Fitting a nanobody to a helical patch on peptidyl-tRNA hydrolase

On the surface of peptidyl-tRNA hydrolase from Emdodecavirus lies a mostly helical patch where acidic side chains sit beside hydrophobic ones. Our binder, a nanobody, covers it. All structures and binding effects described here are computed, and none is measured.

The target sequence: MPMPNGMPILYILMRTDLASLNPGKMAAQASHAANMSVGSGRKDAPNLVYAWERETPSHCGTTIVLDGGSMENINDIINEIAVKNFGSDAEFSYGIWHDPSYPLRDGNFTHLIPLDVCGWVFTRAGDPAQQVLSTLELHP

The starting nanobody: EVKLVESGGGLVQPGGSLRLSCAASGSTSVLRTLGWYRQTPGKQRDLVADIFKFGTTDYGDSVKGRFTISRDNTKNTVYLQMNSLKPEDTAVYYCYGSGRKGDEYWGQGTQVTVSS

Co-folded model of the target and the binder:
């Protein structure tokens, strides 16, 4: 799907290696990551987040959830983004959503474990970070 | 562990072309980069080209515009297309890989000789 250059985008890099990450949990985890991304992005990439929030009257911008694979793969994606963006004036912001209390059900019990679940990246279409992200598949 | 095996070296005339291949095997999921360094006798190994897992590339200044690196992640293989070869490109070319923890892997090297 083509996007005009400069369009602000939030990407969510969702793990696909967790059987416990059903659609409801995925939606909750993506929501946590989006909330974190705005907080961090206002510090790291204020003009980008401002533009992203003003894309619509409801103050939500374009958000795309990608197949991140394992956390190791997500970290590799983020590392390559940082490398490709080095020396560029392009704003971007990124992070990892770490859920300190990720729920796992085991019979009659729910266990709360600390777990890295997804990554996030704020960028603009055509910027170095987006060029790396454009090689990835959408989340199934 | 990771094993790197080069192929494609040889003798070529100035202005000619060669394509090097490097197949990675073993614990290849740890690799962030694959690429090529070259070495002439008495000198240090110099970066020729490398490529990251998702396609980001870097080239040594002396080869920009003449050499192209590419990567096939399904085959864990990196290719170096070398065009417009010059006598100063004569060297042993080593496949090189780096992992997430800074671990380094080297191939045995393949000789490229550019001579009339």
């Amino acid at each position: 799907m083509p996007m005009p250059n400069g369009m602000p985008i939030l990407y969510i890099l969702m793990r696909t290696d967790l059987a416990s990450l059903n659609p409801g949990k995925m939606a909750a985890q993506a929501s946590h990551a989006a909330n974190m991304s705005v907080g961090s992005g206002r510090k790291d990439a204020p003009n980008l987040v401002y533009a992203w929030e003003r894309e619509t009257p409801s103050h939500c911008g374009t958000t795309i959830v990608l197949d991140g694979g394992s956390m190791e793969n997500i970290n590799d994606i983020i590392n390559e983004i940082a490398v490709k963006n080095f020396g560029s004036d392009a704003e971007f912001s990124y992070g990892i959503w770490h859920d300190p209390s990720y729920p796992l059900r085991d019979g009659n019990f729910t266990h709360l474990i600390p777990l890295d679940v997804c990554g996030w990246v704020f960028t603009r279409a055509g910027d170095p970070a987006q060029q790396v992200l454009s090689t990835l598949e959408l989340h199934p | 562990e990771v094993k790197l095996v080069e192929s494609g070296g040889g003798l070529v005339q100035p202005g000619g072309s060669l394509r090097l291949s490097c197949a990675a095997s073993g614990s290849t999921s740890v690799l962030r980069t694959l690429g090529w360094y070259r070495q002439t006798p008495g000198k240090q190994r110099d970066l020729v080209a490398d490529i990251f897992k998702f396609g980001t590339t870097d080239y040594g200044d002396s080869v920009k515009g003449r050499f192209t690196i590419s990567r096939d992640n399904t085959k864990n293989t990196v290719y170096l297309q070398m065009n417009s070869l010059k006598p100063e490109d004569t060297a042993v070319y080593y496949c090189y890989g780096s992992g997430r923890k800074g671990d380094e892997y080297w191939g045995q090297g393949t000789q490229v000789t550019v001579s009339s």

Numbering is sequential along each chain, not by an antibody scheme. Initially, binder residues R32, K53 and R100, from loops CDR1, CDR2 and CDR3 respectively, form salt bridges with the target's D76, while CDR2 gathers around the target's E80. Each trial mutates the best design so far, called the reference, and is compared with it.

A quick check on K101Y in CDR3: gain, loss, or wash? Prediction: a wash. The lysine has no steady target contact, while the tyrosine hydrogen-bonds to the target's E72. The extra bond brings no clear benefit, and the starting design remains the reference.

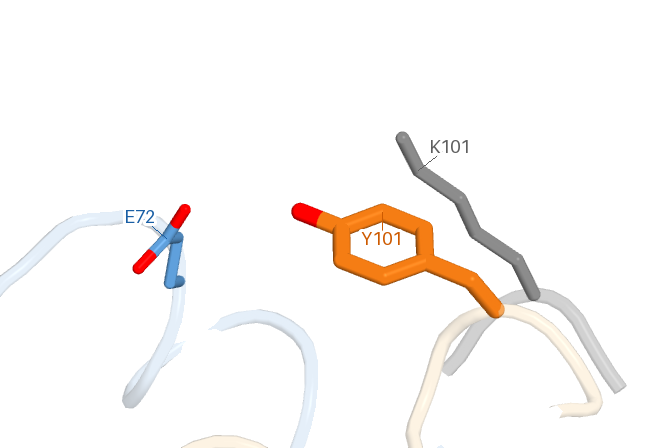
K101Y beside target E72, with the old side chain gray, the new one orange and the target's residues blue. Only one of the repeated predictions is pictured each time, with dashes for its possible hydrogen bonds; some don't hold up in repeat predictions, and the text doesn't count them.

What do K53L and R100H do to binding? Prediction: it becomes far weaker. In the reference, both residues pair with the target's D76, and R100 also rests against target E72. The variant has no reliable placement, plausibly because leucine and a mostly neutral histidine offer this acidic region little positive charge.

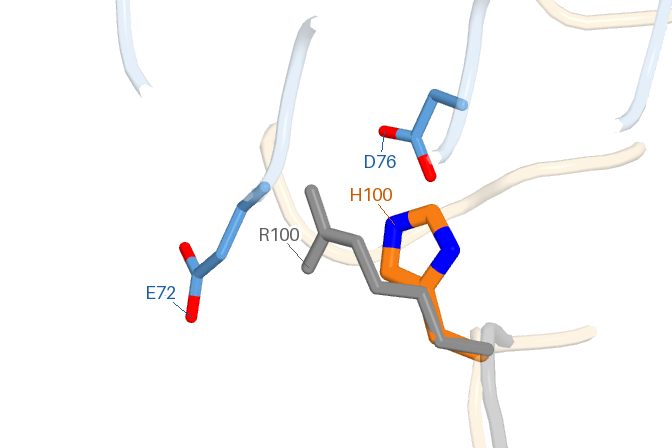
R100H overlaid on the reference pose, with target E72 and D76.

Is it true that R32Y, T56I and R100K would impair recognition? Prediction: true, and severely. No convincing complex emerges. Tyrosine cannot keep R32's salt bridge to target D76, isoleucine lacks the hydroxyl that T56 offers target E80, and lysine keeps R100's charge with less reach. Any of these could contribute.

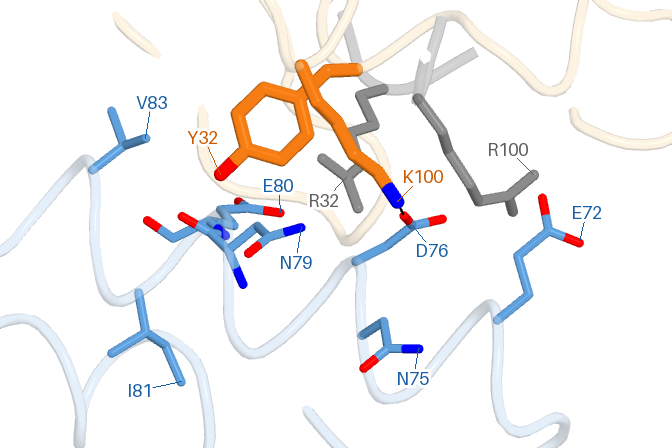
R32Y and R100K, with target residues including E72, D76 and N79.

Is G55T in CDR2 a gain, a loss, or a wash? Prediction: a large loss. G55 makes a backbone hydrogen bond to the target's E80, and with threonine the binder finds no dependable fit. Glycine may allow a loop shape or close approach that a branched side chain prevents.

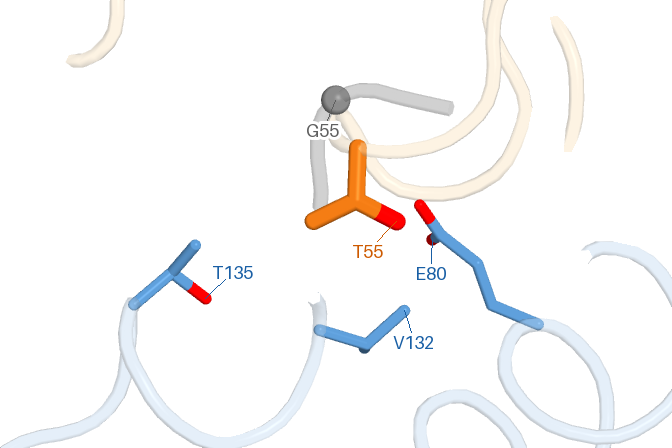
G55T overlaid on the reference pose, with target E80, V132 and T135.

How does binding respond to R32Y, F52W and F54L? Prediction: it weakens greatly. In the reference, F52 lies against the target's E80 and V83, and F54 against its D76, I77, E80 and L136. Enlarging one, shrinking the other and removing R32's charge leaves the placement uncertain, and the effects cannot be separated.

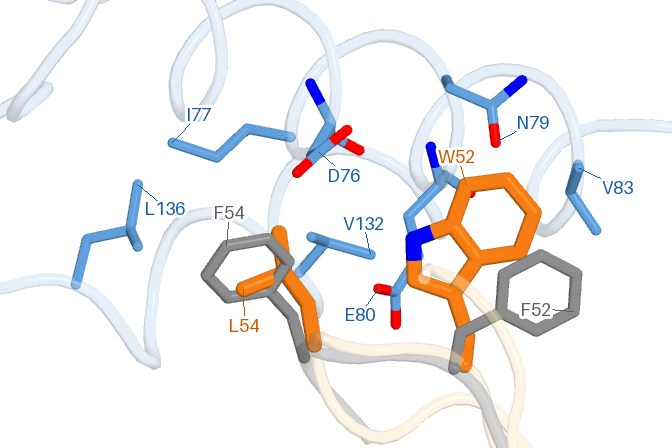
F54L and F52W overlaid on the reference pose, with target residues including I77, E80, V83 and L136.

F54D would impair recognition: true or false? Prediction: true, by a wide margin. The variant has no clear docking position. Aspartate probably fails twice over, giving up the ring's packing against the target's I77 and L136 and bringing negative charge next to its D76 and E80.

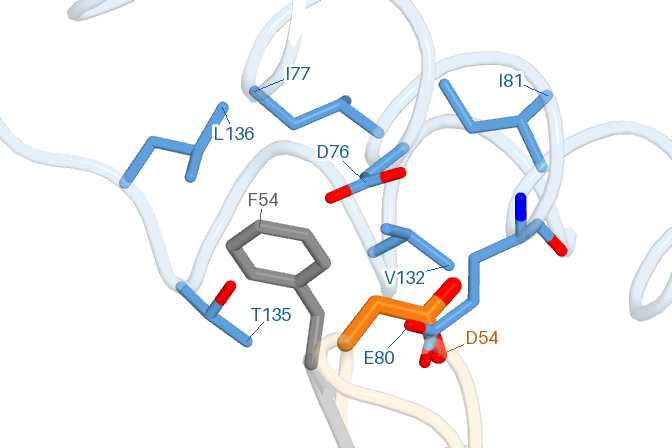
F54D overlaid on the reference pose, with target residues including D76, I77, E80 and L136.

R32S, K53H and F54M together: gain, loss, or wash? Prediction: a large loss. Two charged partners of target D76 disappear, and a flexible chain replaces the F54 ring. No trustworthy pose results, though this trial cannot tell us how methionine would fare alone.

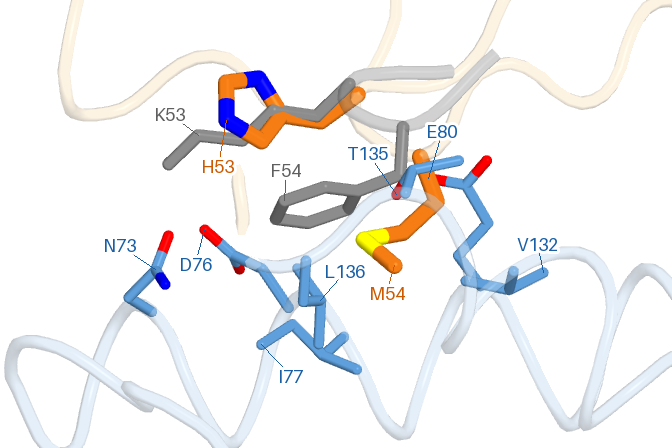
F54M and K53H overlaid on the reference pose, with target residues including D76, I77 and E80.

What consequence do R32K and T56K have for binding? Prediction: it becomes weaker. The binder also adopts a different pose. In the reference, R32 meets the target's D76 and N79, and T56 its E80 and K84. Now K32 forms a salt bridge with target D44, hydrogen-bonds to target S40 and the backbone of Y94, and leans on that tyrosine. K56 hydrogen-bonds to the backbone of target D44. Positive charge alone appears insufficient to hold the original arrangement.

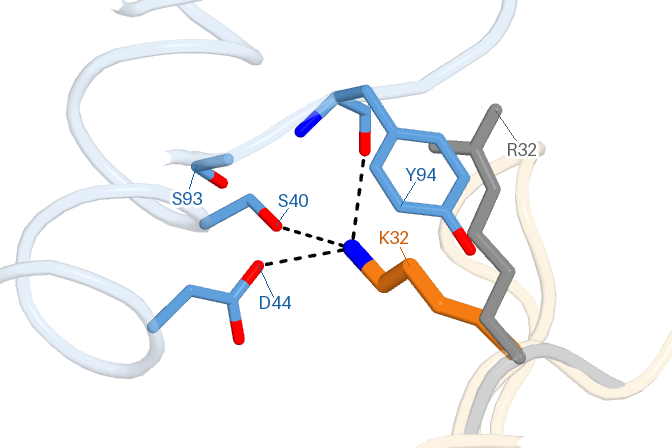
R32K with target S40, D44, S93 and Y94, the reference binder overlaid on the variant's pose.

Would F52D and K53R impair recognition? Prediction: yes, greatly. The binder cannot be placed with confidence. Arginine keeps the charge K53 offers target D76, while aspartate replaces a ring lying against target E80 and V83. Repulsion from E80 is a plausible cause, but neither mutation is tested alone.

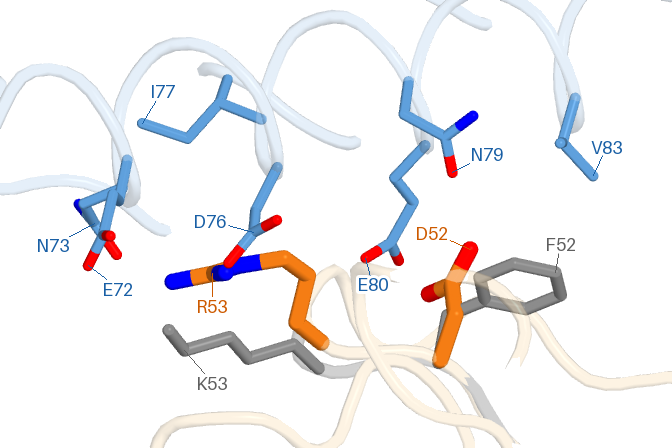
K53R and F52D overlaid on the reference pose, with target residues including D76, E80 and V83.

A quick check on V30S in CDR1 and G102D in CDR3: gain, loss, or wash? Prediction: a gain. Neither position steadily touches the target before or after, so the contacts do not explain it. Both mutations are carried into the new reference.

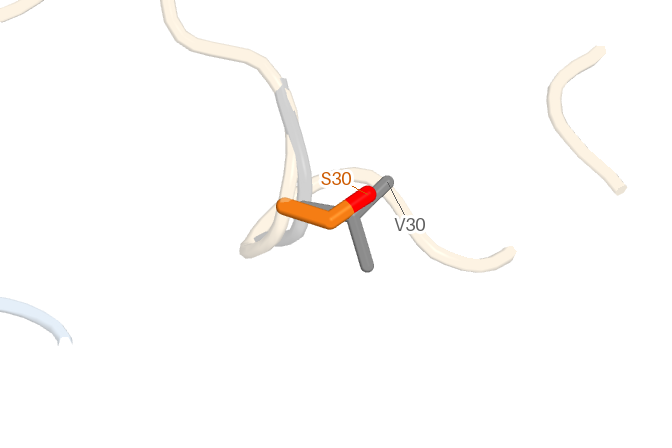
V30S, with no target residue near enough to draw.

What do R32H and R100Q mean for binding? Prediction: it becomes far weaker. Both arginines form salt bridges with target D76 in the reference, and the variant has no well-defined pose. Histidine and glutamine can hydrogen-bond, but probably lack the charge and reach to stand in.

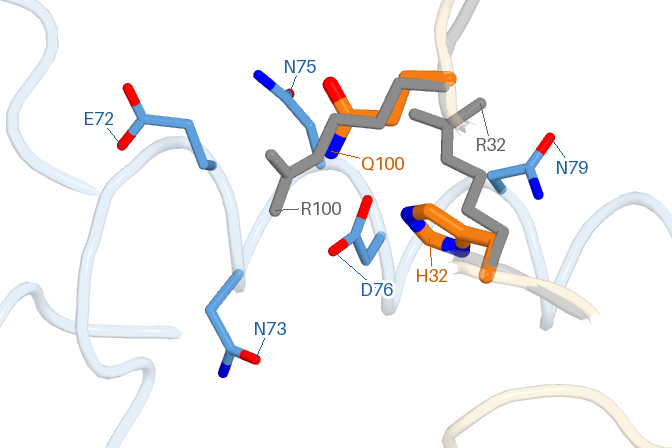
R100Q and R32H overlaid on the reference pose, with target residues including E72, D76 and N79.

F52M would impair recognition: true or false? Prediction: false, recognition improves. Methionine nestles against the target's E80 and V83, just as phenylalanine does. With the partners unchanged, its flexible hydrophobic chain may simply fit the helix better than a rigid ring. F52M joins the reference.

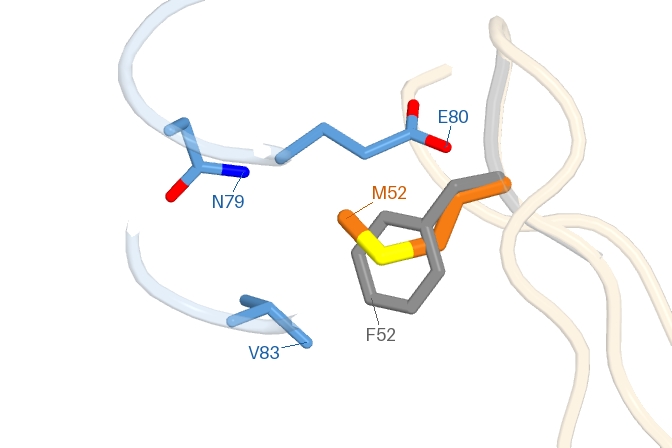
F52M with target N79, E80 and V83.

Are L34M in CDR1 and G99S in CDR3 a gain, a loss, or a wash? Prediction: a loss. Neither the old nor the new residues keep contact with the target, so the interface offers no direct explanation. The reference stays as it is.

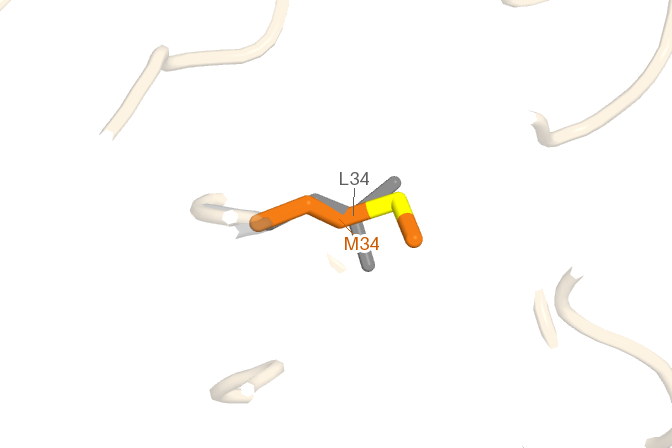
L34M, with no target residue near enough to draw.

How do R32N, F54E and T56N affect binding? Prediction: it weakens greatly. The variant lacks a credible pose. R32N removes a charged partner of target D76, and T56N alters a side chain touching target E80 and K84. F54E puts an acid among acids, probably repeating the problem of F54D, although it is not isolated here.

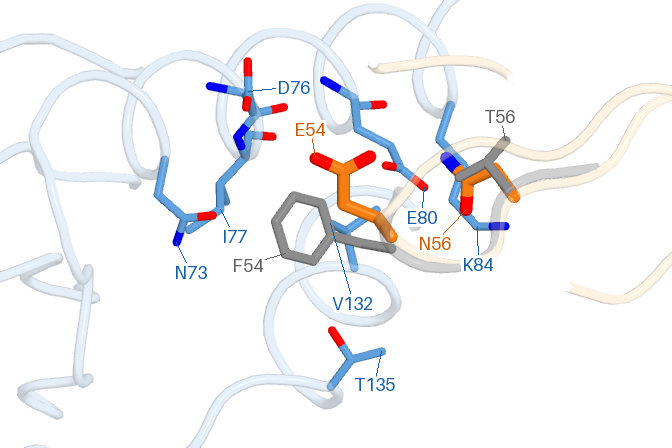
F54E and T56N overlaid on the reference pose, with target residues including D76, I77, E80 and K84.

Is it true that S98K, G99S and K101Y, all in CDR3, would impair recognition? Prediction: not true, recognition improves. None of these positions has a steady target contact before or after, so the hydrogen bond seen with K101Y alone does not persist. Elsewhere, the binder's R32 gains packing against target D76, which suggests an indirect effect. No single mutation can take the credit, and all three are kept.

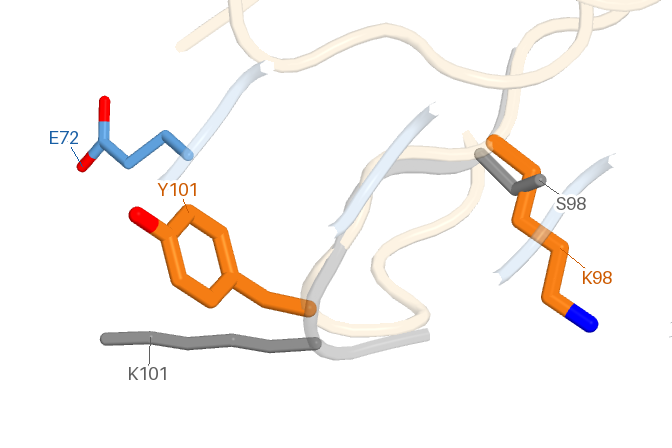
K101Y and S98K with target E72.

This design is the best overall, and it is predicted to bind far better than the start. It carries V30S, F52M, S98K, G99S, K101Y and G102D.

Its sequence: EVKLVESGGGLVQPGGSLRLSCAASGSTSSLRTLGWYRQTPGKQRDLVADIMKFGTTDYGDSVKGRFTISRDNTKNTVYLQMNSLKPEDTAVYYCYGKSRYDDEYWGQGTQVTVSS

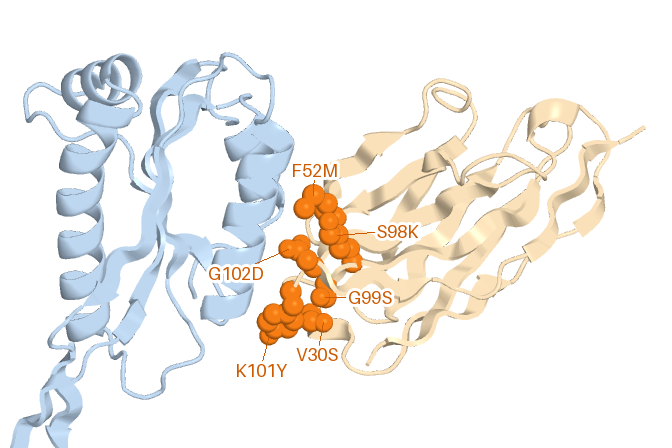
The final complex, with the target pale blue, the binder pale orange and side chains that differ from the start as orange spheres.

So what does this target want? The predictions favor positive side chains around its D76, supplied by the binder's R32, K53 and R100. In the final complex, R32 also touches target N79, and K53 hydrogen-bonds to target N73. Every trial that alters this trio fares worse, though each involves several mutations, so their individual importance is unresolved.

Around the target's E80, the predictions favor a CDR2 that keeps the backbone hydrogen bonds of binder residues 53 to 56. That loop does best with phenylalanine at 54 against target I77 and L136, glycine at 55, and threonine's hydroxyl at 56. At 52, flexible methionine is preferred to phenylalanine against target E80 and V83.

They argue against an acid at 54 and probably at 52, a branched residue at 55, and stripping away the charges that face D76. Loop positions outside the contact surface are worth exploring, but are best judged in combination, since G99S appears in both a predicted loss and a predicted gain.